The target is a bacterial HicA family toxin from a type II toxin-antitoxin system.

Target sequence: MNQKTYNDVISGKSDNNINFSDFCNLIVDLGFSFKGQKGSHKSYYHNGINERMTVQNANSKAKGYQVRQLRNIINKHSL

Starting nanobody, numbered sequentially rather than by an antibody scheme: QVQLVESGGGLVQAGGSLTLSCVASGRTDSISIMGWFRQAPGKEREFVAAIITLSGNPNYADSVKGRFTISRDDAKNTVYLQMNSLKPEETAVYYCAAREKLSPDYSPEDFDYWGQGTQVTVSS

Here is the predicted structure of the unmutated complex.
């Protein structure tokens, strides 16, 4: 489990500096299943909480608004 | 793959307290939820409490909320259940359980690993 990336997402202090691979690994650690990739976009779905994430690699980093989206999902469902 | 070992069960008077421990070993980095279930004689196994390993967020069955506290020591892969104000109807075998997939469903069939159980007996 990627504790450092989880803490970085939750803190809100690193939103523009999250490694993309670590971000995708965290999404899976949080119970999302990979659903497919179209170009630079990876899509994930969490069946247990009915939430979706579509994410893009931006120069080896996650996009800040997608980091905020994941933080909102974590907070909404108390993950 | 993952082994769970409970300890701390025993005999206690009604209104008393006990602390249960569960030590996880093996591939523990894959565990998303650790928790406790219990089974009284002639009854189905029921959810008691669980903790999410990444966040530390707990969840409790309504019947124990406010009296039981679950906590985790990350460094030791150990989960504790502090049980206060115990009632005779809480006499049961208490099982540690763990689950790889993070989901808010706490049905016994969704948990992947189980301890052998520890007996808790609450006398009136």
């Amino acid at each position: 489990m990627n504790q450092k990336t989880y803490n970085d997402v939750i803190s809100g202090k690193s939103d523009n500096n999250i490694n993309f691979s670590d971000f995708c690994n965290l999404i899976v650690d949080l119970g999302f299943s990979f659903k497919g990739q179209k170009g630079s976009h990876k899509s994930y779905y969490h069946n247990g909480i009915n939430e979706r994430m579509t994410v893009q690699n931006a120069n080896s980093k996650a996009k800040g608004y997608q980091v905020r989206q994941l933080r909102n999902i974590i907070n909404k469902h108390s993950l | 793959q993952v082994q769970l070992v409970e300890s701390g069960g025993g005999l206690v008077q009604a209104g008393g307290s006990l602390t249960l421990s569960c030590v996880a070993s093996g591939r523990t980095d894959s565990i998303s939820i650790m928790g406790w279930f219990r089974q009284a004689p002639g009854k189905e196994r029921e959810f008691v409490a669980a903790i999410i390993t990444l966040s530390g967020n707990p969840n409790y069955a309504d019947s124990v909320k406010g009296r039981f506290t679950i906590s985790r020591d990350d460094a030791k892969n150990t989960v504790y259940l502090q049980m206060n104000s115990l009632k005779p109807e809480e006499t049961a075998v208490y099982y540690c359980a763990a689950r790889e997939k993070l989901s808010p469903d706490y049905s016994p069939e969704d948990f992947d690993y189980w301890g052998q159980g520890t007996q808790v007996t609450v006398s009136s």

All structures and binding outcomes here were computed, and none was measured in an experiment.

## Step 1: D29Y/N57Y

The nanobody's D29, in CDR1, shared a backbone hydrogen bond with target M1, while N57, in CDR2, bonded to the backbone of target S78. The double mutant came out far behind the starting design in the prediction and could not be placed reliably. Either ring may have crowded the interface.

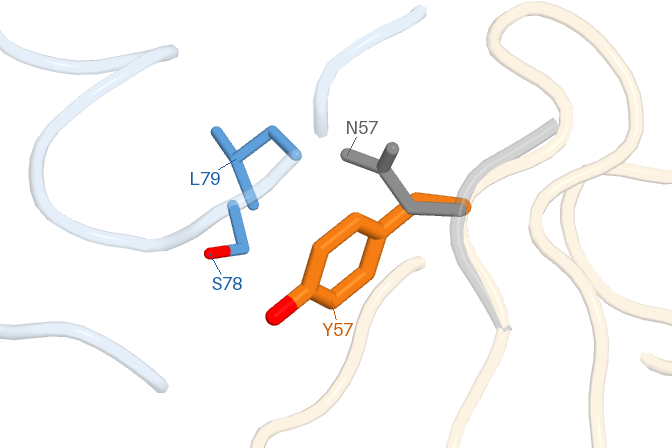
N57Y overlaid on the earlier pose near target S78 and L79, with the old side chain gray, the new one orange and target residues blue. Throughout, dashed lines are the polar contacts of just the one model drawn; some don't hold up in repeat predictions, and the text doesn't count them.

## Step 2: I31P

I31, in CDR1, only grazed target M1. Proline was predicted to be very harmful, leaving the binding position uncertain. Because it restricts the backbone and lacks an amide hydrogen, it may have distorted the loop.

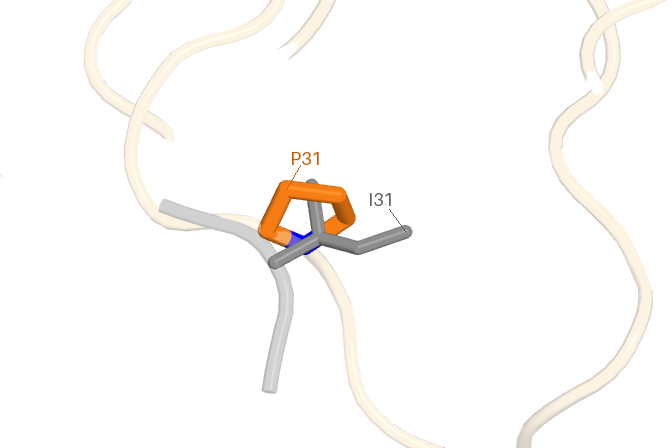
I31P, with no target residue near enough to draw.

## Step 3: S55T/L102Y

S55, in CDR2, rested against target Y6 and hydrogen-bonded to the L79 backbone. L102, in CDR3, lay against target L30 and L79 and bonded to H46 through its own backbone. The predicted effect was strongly negative. No dependable pose emerged, perhaps because one or both sites could not accommodate the new shape.

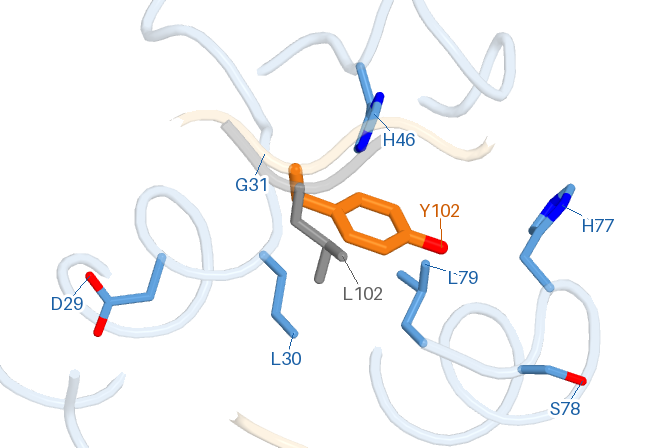
L102Y overlaid on the earlier pose near target L30, H46 and L79.

## Step 4: D29F/L102I

These mutations replaced the nanobody residues whose backbones bonded to target M1 and H46. The variant fell far behind in the prediction, with its placement unresolved. Isoleucine branches closer to the backbone than leucine and may have fitted poorly, though the phenylalanine could also have been responsible.

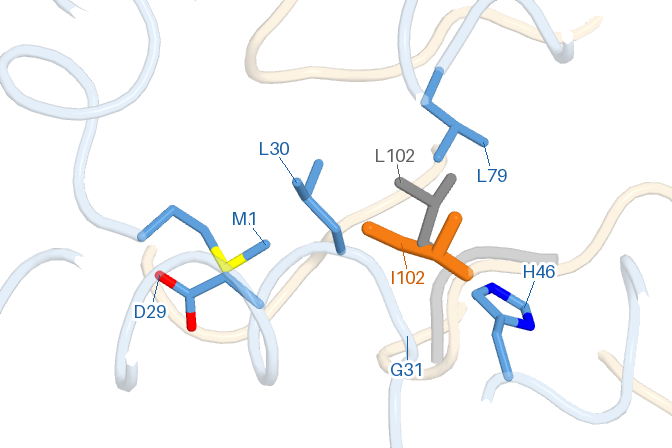
L102I overlaid on the earlier pose near target L30, H46 and L79.

## Step 5: R99Q/D110Y

Neither of these CDR3 residues had a stable contact with the target. The pair was predicted to be helpful, and the variant became the incumbent. The new residues also made no lasting contact, and L102 lost its packing against target L79. The contacts did not explain the gain, although removing two charges may have changed how the loop settled.

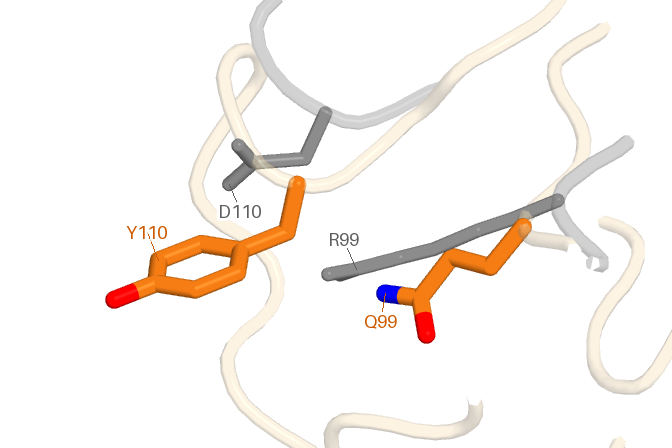
R99Q/D110Y, with no target residue within drawing range.

## Step 6: S55Q/K101S

S55 bridged target Y6 and L79, while K101, in CDR3, lay against target G31 and hydrogen-bonded to S33. Changing both was predicted to be very harmful, and no reliable complex was modelled. Glutamine may have been too long for the first site, or serine too short for the second.

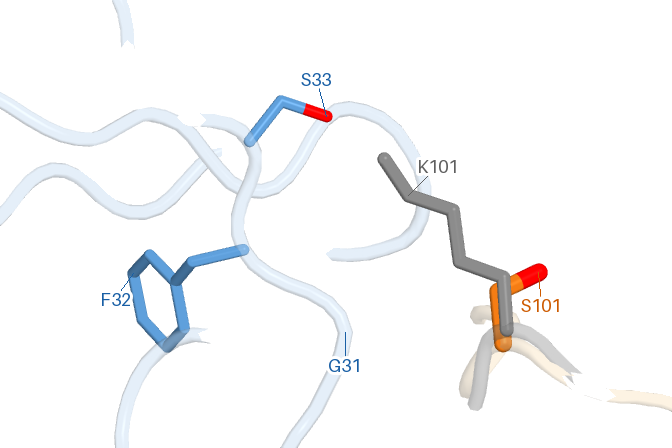
K101S overlaid on the earlier pose near target G31, F32 and S33.

## Step 7: Q99K/P104L

In the incumbent's CDR3, Q99 had no regular target partner and P104 nestled against target I49 and L79. The variant came out behind in the prediction. L104 only brushed I49, H77 and L79, although K101 gained a bond to the target's G31 backbone. Looser packing or the restored positive charge at position 99 could account for the decline.

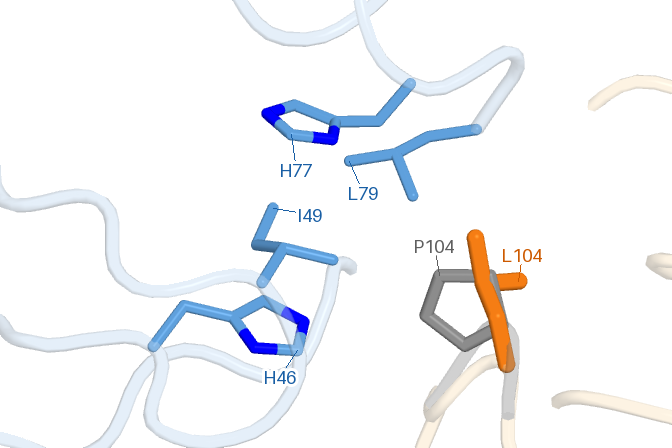
P104L beside target H46, I49, H77 and L79.

## Step 8: L54I/P104Y

L54, in CDR2, sat against target M1, Q3 and Y6, with its backbone bonded to Q3. P104 touched target I49 and L79. The predicted effect was large and negative, and the pose became uncertain. Altered branching or the bulky ring may have spoiled the fit.

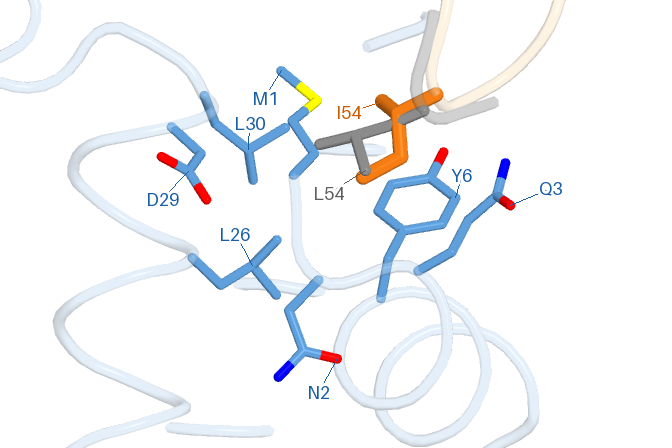
L54I beside target M1, Q3, Y6, L26 and L30.

## Step 9: L54Y

Here the leucine against target M1, Q3 and Y6 was replaced alone. Tyrosine came out far behind in the prediction. Yet it kept the old contacts, reached target N2, L26, D29 and L30, and added hydrogen bonds to D29 and the N2 backbone. These contacts did not explain the loss, a reminder that touching more residues need not improve a design.

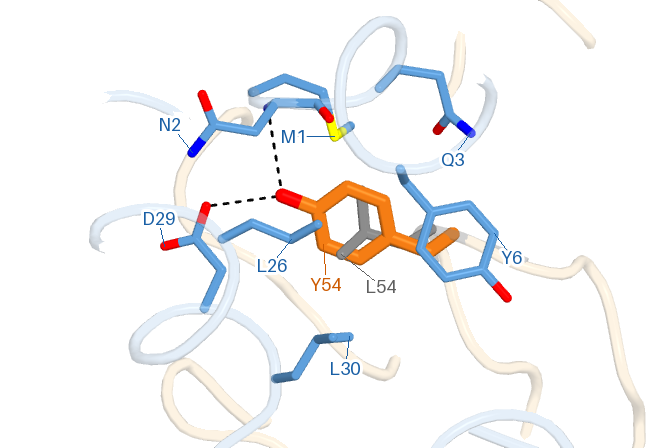
L54Y beside target M1, N2, Q3, Y6 and D29.

## Step 10: L54W

Tryptophan next replaced the same leucine beside target M1, Q3 and Y6. It was predicted to be very harmful. W54 lay against M1, Y6, L30 and L79, keeping the backbone bond to Q3 but not the packing there. In CDR3, P104 gained contact with target G48, while L102 lost its bond to H46. Taken with tyrosine, this suggested a site better suited to leucine's shape than to a large ring.

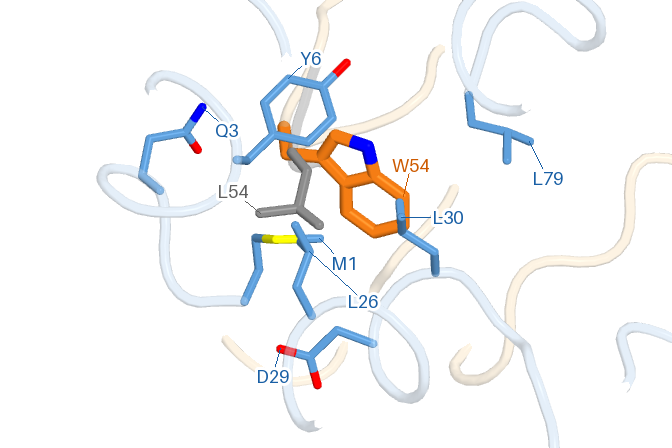
L54W beside target M1, Q3, Y6, L30 and L79.

## Step 11: P104K

This mutation replaced only the proline that rested on target I49 and L79. The predicted effect was positive, and the variant became the incumbent. K104 retained both contacts and added a hydrogen bond to the target's H77 backbone. Lysine probably suited the site because its hydrocarbon stem could pack while its amine reached a carbonyl, which leucine could not do and tyrosine's stiff ring might not match.

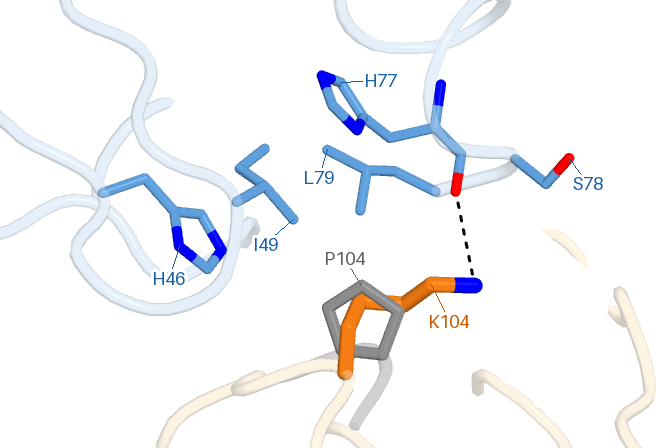
P104K beside target I49, H77, S78 and L79.

## Step 12: I33V/K104G

I33, in CDR1, had no persistent target contact, whereas K104 engaged target I49, L79 and H77. The pair put the variant far behind in the prediction. V33 stayed clear of the target, G104 retained only a faint touch on I49, and the nanobody's D29 lost its bond to M1. Removing the lysine's packing and hydrogen bond was the likelier cause.

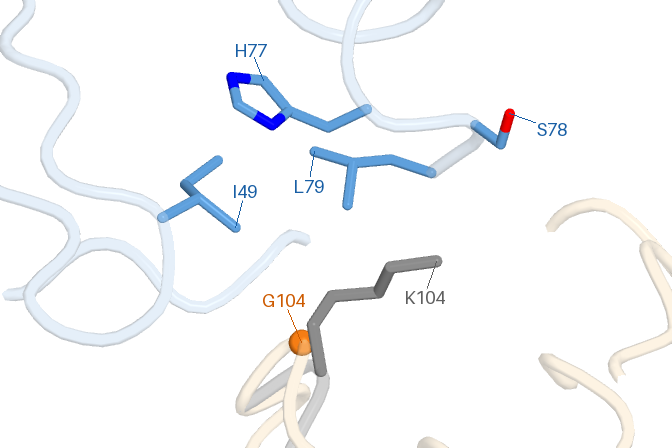
K104G beside target I49, H77, S78 and L79.

## Step 13: S55G/L102Y

S55 still contacted target Y6 and L79, and L102 still engaged L30 and H46. These mutations were predicted to do substantial harm, yielding no trustworthy pose. Glycine removed a hydroxyl, and tyrosine may have overfilled the leucine's site. L102Y had appeared in step 3 too, but again its share could not be separated.

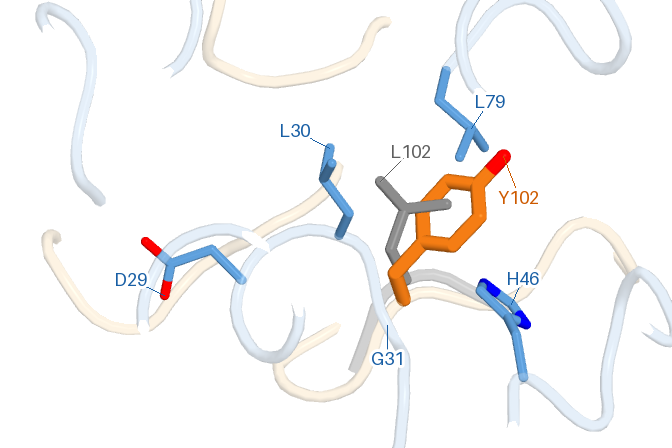
L102Y overlaid on the earlier pose near target L30, G31 and H46.

## Step 14: S32T/L102I

S32, in CDR1, lightly touched target M1 and D29, while L102 lay against target L30 and bonded to H46. The predicted effect was strongly negative, and the nanobody's placement was doubtful. As in step 4, isoleucine may have lacked the required shape, although it was never tested alone.

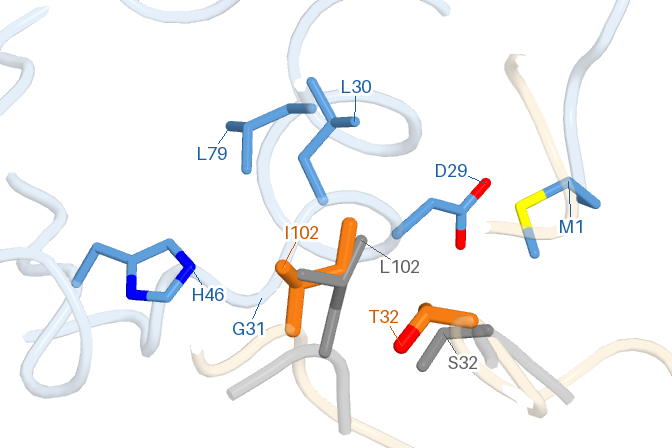
S32T/L102I near target M1, D29, L30 and H46.

## Step 15: I33V/M34T

Neither of these neighboring CDR1 residues contacted the target consistently. The variant came out ahead in the prediction and became the incumbent, retaining the mutations from steps 5 and 11. V33 and T34 made no stable target contacts either, and the bond between nanobody D29 and target M1 disappeared, so the contacts left the gain unexplained. Both I33V and that lost bond had also occurred in step 12, strengthening the case against K104G.

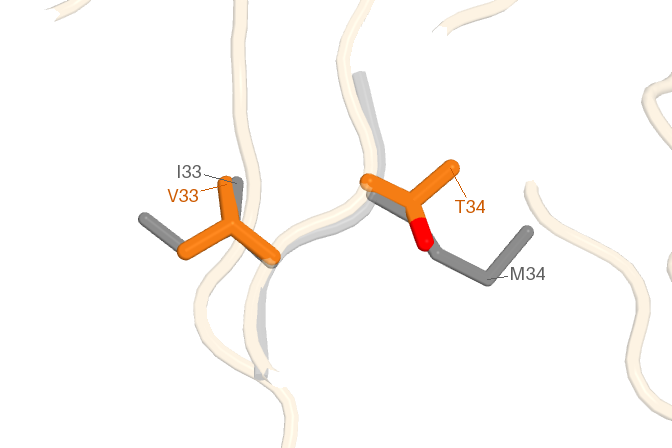
I33V/M34T, with no target residue close enough to show.

## Step 16: N57S/S103R

N57 hydrogen-bonded to the target's S78 backbone, and S103, in CDR3, skimmed target H46 and G48. The pair was predicted to be harmful. S57 only grazed S78, while R103 made the same slight contacts as before. The shorter serine probably could not reach its partner, and arginine supplied no visible compensation.

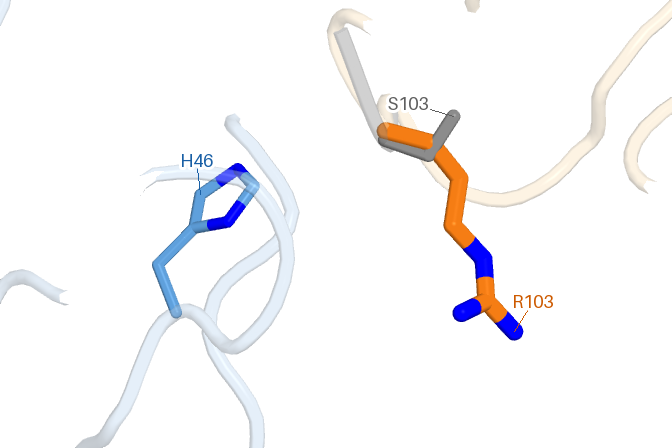
S103R beside target H46.

## Step 17: N57D/K101E

N57 bonded to the backbone of target S78. K101 lay against target G31 and bonded to S33 and the G31 and F32 backbones. The variant ended far behind in the prediction, without a credible pose. Both mutations replaced hydrogen-bond donors with carboxylates, which would pair poorly with backbone carbonyls.

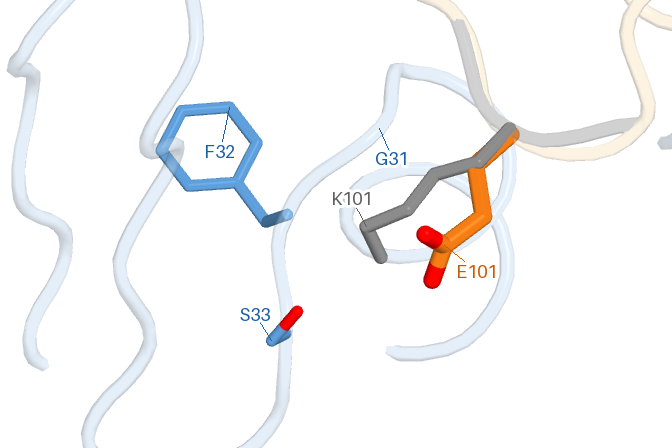
K101E overlaid on the earlier pose near target G31, F32 and S33.

## The resulting design

The best design was the step 15 incumbent, carrying I33V/M34T/R99Q/P104K/D110Y. It came out far ahead of the starting nanobody in the prediction, with a confidently modelled interface.

Final sequence: QVQLVESGGGLVQAGGSLTLSCVASGRTDSISVTGWFRQAPGKEREFVAAIITLSGNPNYADSVKGRFTISRDDAKNTVYLQMNSLKPEETAVYYCAAQEKLSKDYSPEYFDYWGQGTQVTVSS

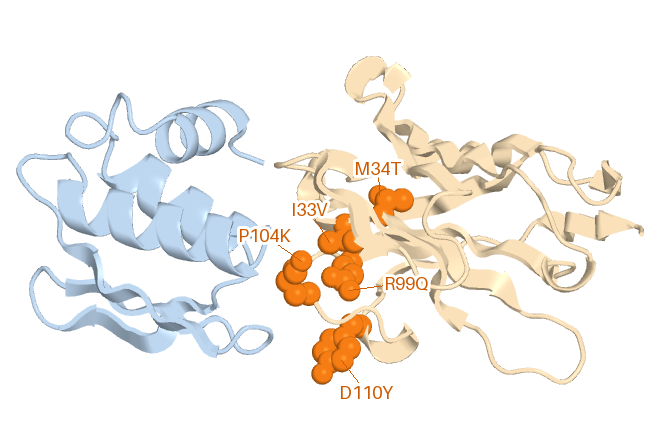
The final complex, with the target pale blue, the nanobody pale orange and the changed side chains as orange spheres.

## What the target wants

The predictions favored an interface carried by CDR2 and CDR3. In CDR2, I52 supplied hydrophobic contact with target L79, and leucine suited position 54, against M1, Q3 and Y6. A small polar S55 fitted between target Y6 and the L79 backbone, while N57 was long enough to bond to the S78 backbone.

In CDR3, the predictions favored long hydrogen-bond donors on either side of a leucine. K101 reached target G31, F32 and S33, L102 engaged L30 and H46, and K104 combined packing on I49 and L79 with a bond to the H77 backbone. P104K was the only gain traced to a single mutation. The pairs R99Q/D110Y and I33V/M34T were predicted to help without any stable target contact.

The clearest things to avoid were tyrosine or tryptophan at nanobody position 54 and proline at 31. The predictions also argued against glycine at 104, acidic residues at 57 and 101, and replacing S55 or L102, though that evidence came only from paired mutations.